Substitutions in a minibinder against a Glomus cerebriforme myb-type protein

The starting design was a 74-residue minibinder, two helices joined by a long loop, set against an HTH myb-type domain-containing protein from Glomus cerebriforme.

Target sequence: MPRTGIVRSRTRFNENTDNIIINCMASMGHRDDCFARIARIIPPYNARQIASRWRNKLDPQISPEPLTMQEKIFINNKIRGYEMVGEKILWREIIRDLETTFGKRHTDNRLRNYWYSPYSALINHAINQSNGTDQSNGAPAVSPINPVEPEFIPNFINCSFKMNPIF

Starting binder: SKTREEYLKEFQELYAKYTKEFEKKKPELDAQAEAALESEDDEDDGYVEIDEEEYEEFKGDFEEIFEIYLENQQ

Predicted structure:
Amino acid sequence: MPRTGIVRSRTRFNENTDNIIINCMASMGHRDDCFARIARIIPPYNARQIASRWRNKLDPQISPEPLTMQEKIFINNKIRGYEMVGEKILWREIIRDLETTFGKRHTDNRLRNYWYSPYSALINHAINQSNGTDQSNGAPAVSPINPVEPEFIPNFINCSFKMNPIF
Amino acid sequence: SKTREEYLKEFQELYAKYTKEFEKKKPELDAQAEAALESEDDEDDGYVEIDEEEYEEFKGDFEEIFEIYLENQQ
Repeated sequence: MPRTGIVRSRTRFNENTDNIIINCMASMGHRDDCFARIARIIPPYNARQIASRWRNKLDPQISPEPLTMQEKIFINNKIRGYEMVGEKILWREIIRDLETTFGKRHTDNRLRNYWYSPYSALINHAINQSNGTDQSNGAPAVSPINPVEPEFIPNFINCSFKMNPIF
Repeated sequence: SKTREEYLKEFQELYAKYTKEFEKKKPELDAQAEAALESEDDEDDGYVEIDEEEYEEFKGDFEEIFEIYLENQQ
């Protein structure tokens, strides 16, 4: 029985391989072809597998914190935007926008796991319930006083909810 | 008008609905993750690891989401 040979051939990385990637990224991470160069050092992994491992696990700038509620709402609004125009979800763009807006680098796995969970649908339902609301009360005093709110969270109305097409 | 308890029951039913939908989709998501790990295509973002620990982290969100739901009912 191989000592660590139960690693599935496709992407199961081990500590030695991880350390090679980390060390290489410290010296060549600025290069556009850095992952292709690393792939030549550690077959059998290809450049995409290495990039994915770095971006989801090894990058030291990845925030250890889970997504906050505000980040979850931001993700839902971004994905709704892609769906409204019939475009593919661009996960790397959402991650970049999260980092710009909230100062935290998240991973593809963290966003996708959240999006495909029941909680993304619950959140989308919760934030969409106000569409068509008639507040006969008439004490809304505060619209539009949100100067510090990011404009990335528009007030969606009448969107047919299908937040997660996989669900 | 509805009471808080009536809204909670409705929201619990929604949670059960979405959880059941997720459970139906989970085998497909697992299969997509396996296929992405084997793919060398340049169009595929590739690696998606289904991480049950991250799913468990989301469970604490129910109460916070419900409060947002209640705010939007007013």

The binder's first helix lay along target residues Y116 to H125, and its second reached target M69, K72 and the stretch from R110 to Q129. The acidic loop met target R48, N109, R112 and N113. All structures and binding changes here were computed, the latter from a prediction model's assessment of each interface, and none was measured.

Round 1. V48A and F58Q together were expected to enhance affinity. In the loop, A48 met target N109 instead of R112. On the second helix, F58 had touched target K72, N113, Y114 and Y119, whereas Q58 kept only the tyrosines. Glutamine may suit this partly polar patch, but the pose shifted and neither change was tested alone. Both were carried forward.

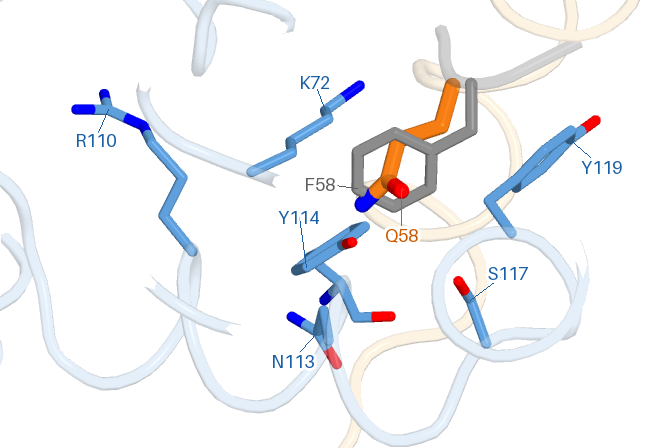
F58Q near target K72, N113, Y114 and Y119, with the old side chain gray, the new one orange and target residues blue. Only one of the repeated predictions is pictured each time, with dashes for its possible hydrogen bonds; the description keeps to bonds found in a majority of the models.

Round 2. D51E with Y55L scored level with the best design so far and was not kept. Both positions only grazed target N113 before and after, with E51 also brushing N109, so little was apparently at stake.

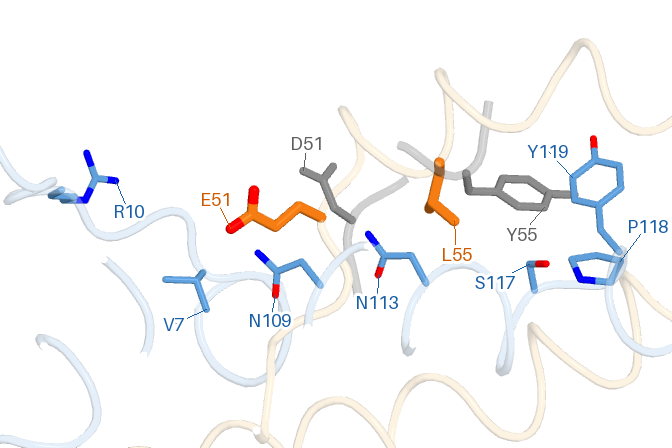
D51E and Y55L near target N109, N113 and Y119.

Round 3. Predicted binding was far weaker with F22W, K25Y and Y69L, which were discarded. On the first helix, W22 traded target Y116 for F156, and Y25 reached target F156 and I157 where lysine had no steady contact. On the second, L69 kept target A126 but exchanged H125 for Q129. The added aromatic packing may have favored a poorer pose, though no single cause was isolated.

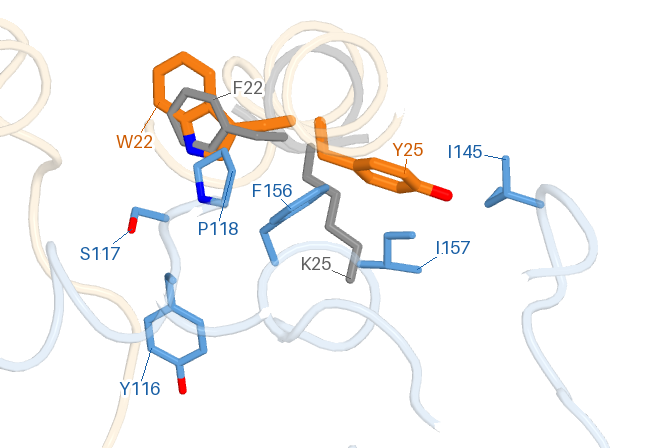
F22W and K25Y near target Y116, P118, F156 and I157, with the old binder overlaid on the new pose.

Round 4. L37M and D44I were expected neither to help nor to hurt, and were dropped. Position 37 stayed marginal. In the loop, I44 still lay against target R92 but could not form aspartate's salt bridge, suggesting that this charge pair mattered little.

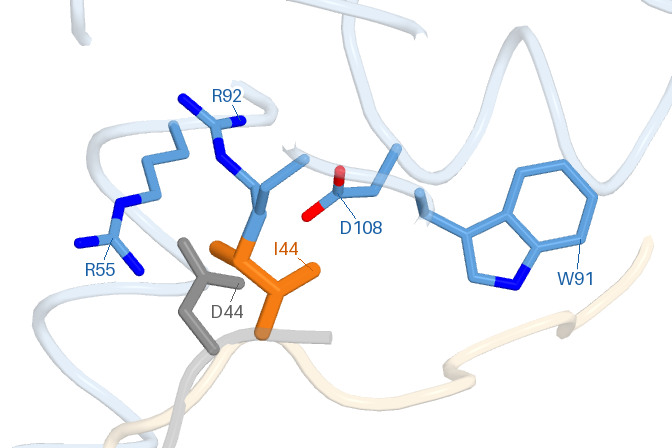
D44I near target W91 and R92.

Round 5. Y47F plus N72L was expected to reduce affinity and was rejected. Of the loop tyrosine's faint contacts, F47 retained only target R112. Near the binder's C-terminus, L72 rested on target S130, giving up asparagine's packing on Q129 and hydrogen bond to the A126 backbone. Both changes removed polar groups beside polar target residues, and either could have been responsible.

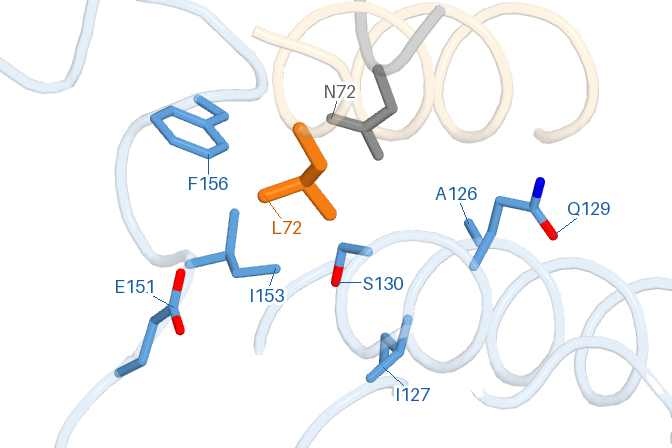
N72L near target A126, Q129 and S130.

Round 6. D51E and I65Q scored far below the best design so far and were set aside. No reliable pose emerged. I65 had filled a hydrophobic patch formed by target M69, Y119, L122 and I123. Since D51E was tolerated in round 2, placing a polar amide in that patch was the likelier cause.

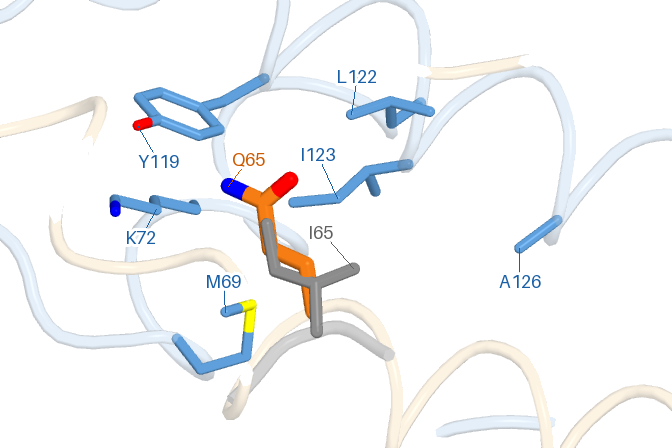
I65Q near target M69, Y119, L122 and I123.

Round 7. With E38K, D45Y and F62Y, predicted binding was weaker, and the set was not kept. K38 brought a positive charge near target R48, while Y45 removed a negative one that had loosely faced target K88, R92 and R112. Y62 settled on target Y119, which F62 had only skimmed, and binder Y15 lost its hydrogen bond to that residue. Poorer charge matching or the shifted pose may have contributed.

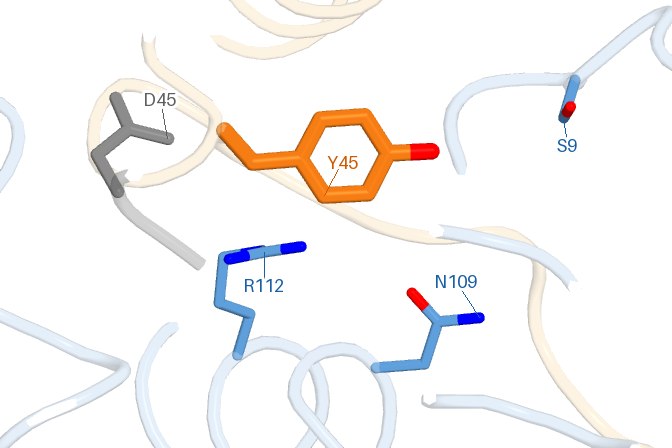
D45Y near target N109 and R112, with the old binder overlaid on the new pose.

Round 8. Y15A, D41V and E54D left expected affinity about the same and were not adopted. A15 still touched target L122 but lost the tyrosine's packing and hydrogen bond with Y119. V41 gained a backbone hydrogen bond to target R48, and D54 preserved the bond to target N113. The contacts of Y15 were therefore either dispensable or compensated.

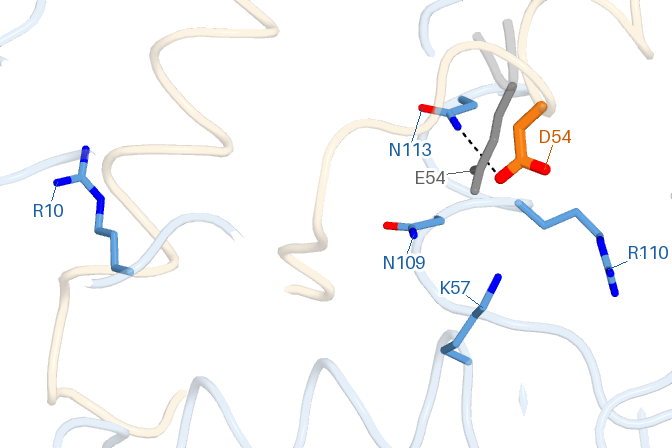
E54D near target R110 and N113.

Round 9. The combination of E34P, A48L and I50T was expected to hurt and was discarded. Position 34 had no steady contact in either form, L48 added target R112 to its N109 contact, and T50 lost a faint touch on target R10. These contacts did not explain the decline, although proline could have disturbed the first helix.

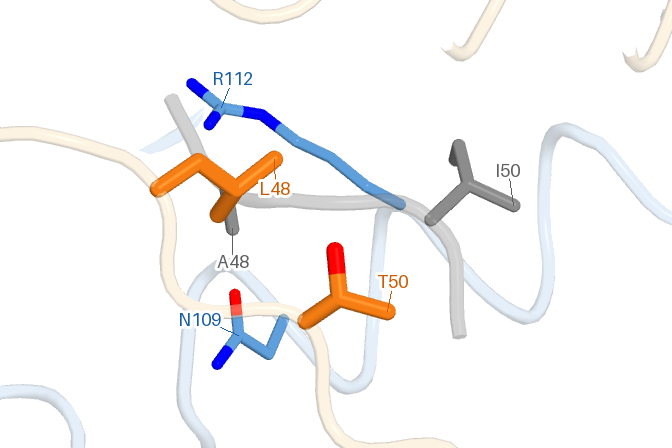
A48L and I50T near target N109 and R112, with the old binder overlaid on the new pose.

Round 10. Predicted binding held steady with D45E and K59R, so neither was retained. Both conserved charge. E45 still brushed target K88, and position 59 bonded to target Y119 through its backbone, which either side chain allowed.

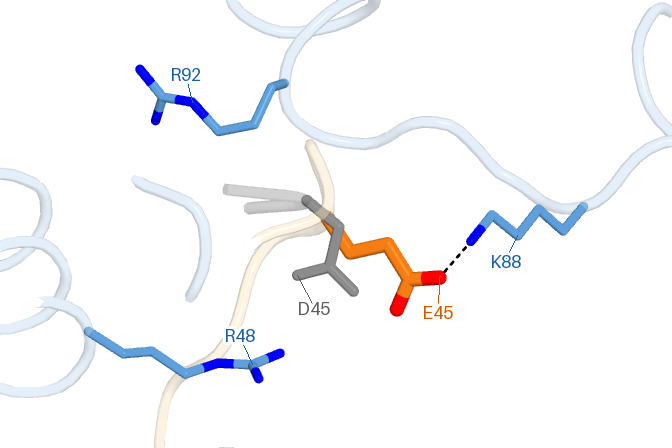
D45E near target K88 and R92.

Round 11. D51E, D61E and F62L scored on a par with the best design so far, which stood. E51 drifted out of contact. E61 maintained the salt bridge to target K72 and added packing on M69, while L62 lay against target Y119 and F156. Either acid seemed able to serve at position 61.

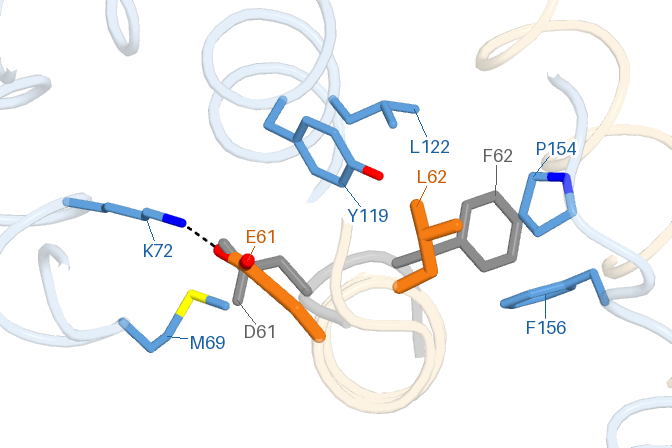
D61E and F62L near target M69, K72, Y119 and F156, with the old binder overlaid on the new pose.

Round 12. K17L and G46H had no clear effect on expected affinity and were dropped. Position 17 remained off the interface. H46 lost glycine's backbone hydrogen bond to target R112, apparently at little cost.

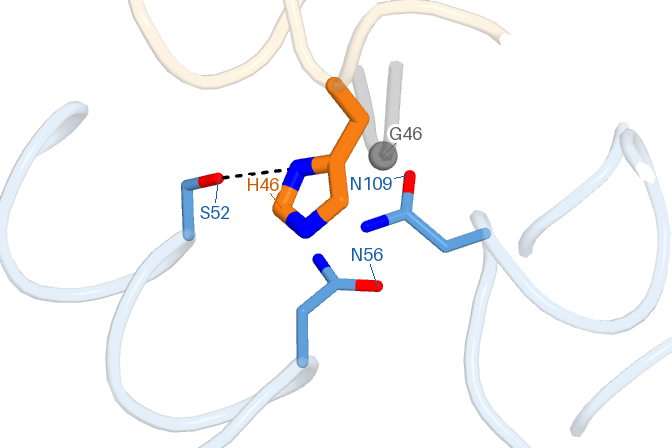
G46H near target S52, N56 and N109, with the old binder overlaid on the new pose.

Round 13. For D51E, E64D and I68V, predicted binding was essentially unchanged, and none was kept. E51 was again peripheral. The shorter D64 mostly withdrew from target M69, but V68 still covered it, so modest trimming at this edge seemed tolerable.

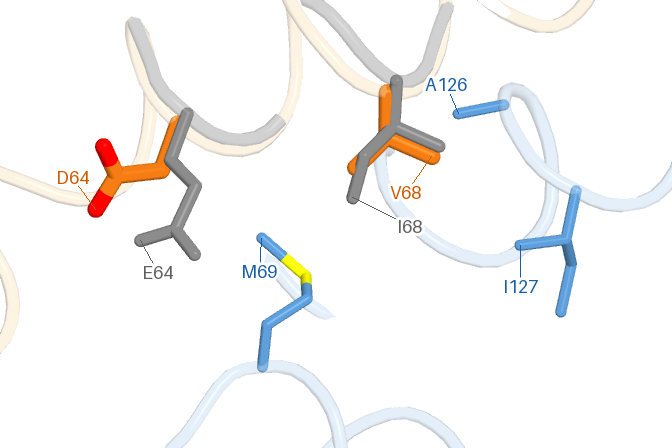
I68V and E64D near target M69, with the old binder overlaid on the new pose.

Round 14. A36Q with N72G was expected to make little difference and was not carried forward. Q36 retained the backbone hydrogen bond to target R48. G72 lost the bond to target A126, which suggested that losing it did not alone explain round 5.

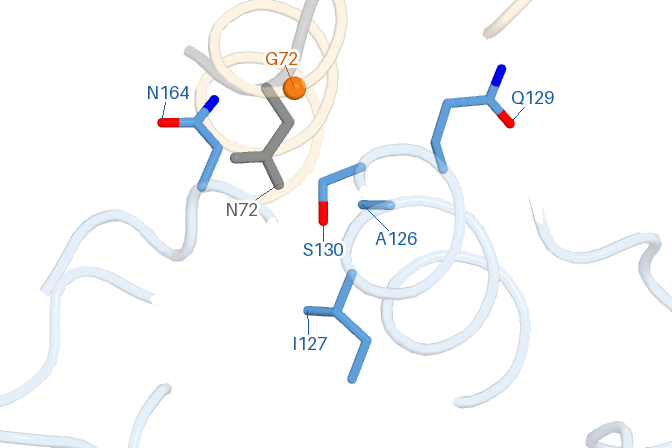
N72G near target A126, Q129 and S130.

Round 15. F62Y and I65M were expected to reduce affinity sharply and were rejected. Y62 lost phenylalanine's light contacts with target Y119 and L122, while M65 touched the same four residues as isoleucine. Flexible methionine may have fitted the patch less snugly, but F62Y had also featured in the decline of round 7, so the cause remained open.

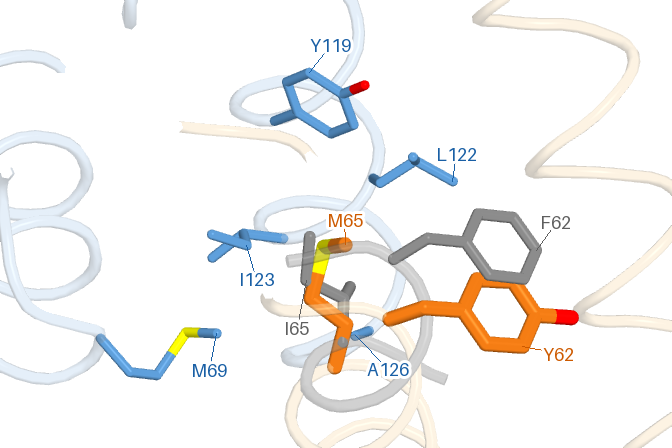
I65M and F62Y near target M69, Y119, L122 and I123.

Round 16. L29Y, D44E and I50F scored about even with the best design so far and were left behind. Y29 rested on target Y116 as leucine had, and F50 only grazed target N113. E44 gave up the salt bridge to target R92, again without an evident penalty.

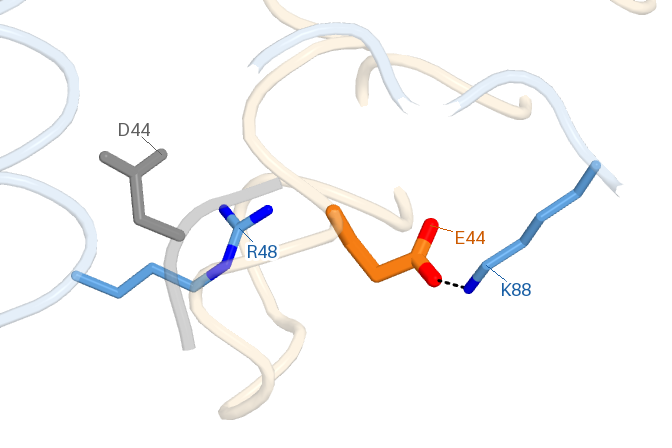
D44E near target R48 and K88, with the old binder overlaid on the new pose.

Round 17. Predicted binding was stronger with F22W and I50P, and both were kept. W22 preserved packing on target S117 and P118 and added a hydrogen bond to the Y116 backbone, which an indole NH can donate and phenylalanine cannot. P50 lightly touched target N109 and N113 instead of R10, and may have stiffened the loop. W22 had lacked that bond in round 3, so any benefit probably depended on its accompanying changes.

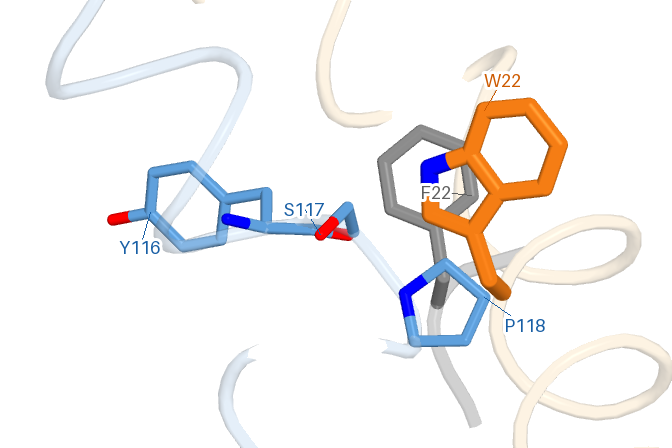
F22W near target Y116, S117 and P118.

Round 18. A48V, E54Q and E63P scored above the best design so far and were adopted. V48 restored the starting residue and its contact with target R112. Q54 left target N109 but kept glutamate's packing and backbone bond with R110, and P63, like its predecessor, made no steady contact. The pose shifted, and binder E49 gained a backbone hydrogen bond to target N113. The gain could not be assigned to one change.

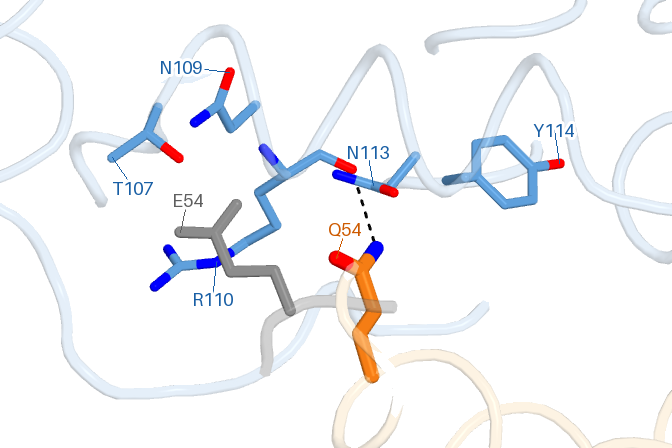
E54Q near target N109, R110 and N113.

The design from round 18 was the best overall, with a confidently modelled interface and far stronger predicted binding than the start. It carried F22W, I50P, E54Q, F58Q and E63P.

Final binder: SKTREEYLKEFQELYAKYTKEWEKKKPELDAQAEAALESEDDEDDGYVEPDEEQYEEQKGDFPEIFEIYLENQQ

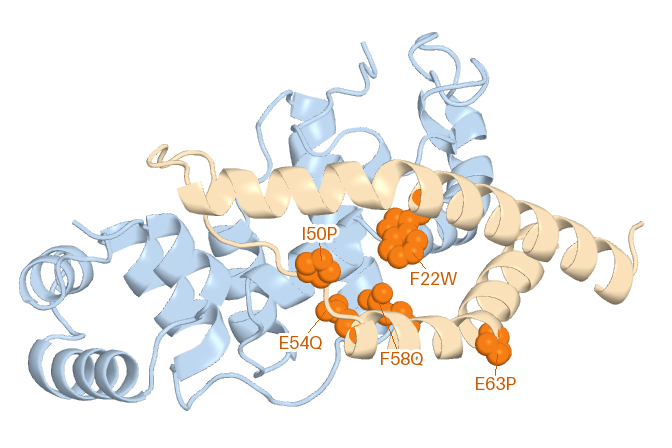
The final complex, with the target pale blue, the binder pale orange and side chains that differ from the start as orange spheres.

The predictions favored hydrophobic coverage of target M69, L122 and I123, centered on isoleucine at binder position 65, with binder F11, L14, Y18 and F62 also meeting L122. Around this core, they favored tryptophan at binder 22 beside target Y116 to P118, glutamine at 54 and 58 facing target R110, Y114 and Y119, and tyrosine at 69 against target H125, although the changes were only tested in combination. Either acid at binder 61 paired with target K72. The loop bonded largely through its backbone and tolerated many side chains. The predictions argued most clearly against glutamine at binder 65 and, less separably, against methionine there, tyrosine at 62, and the pairings of K25Y with Y69L and Y47F with N72L.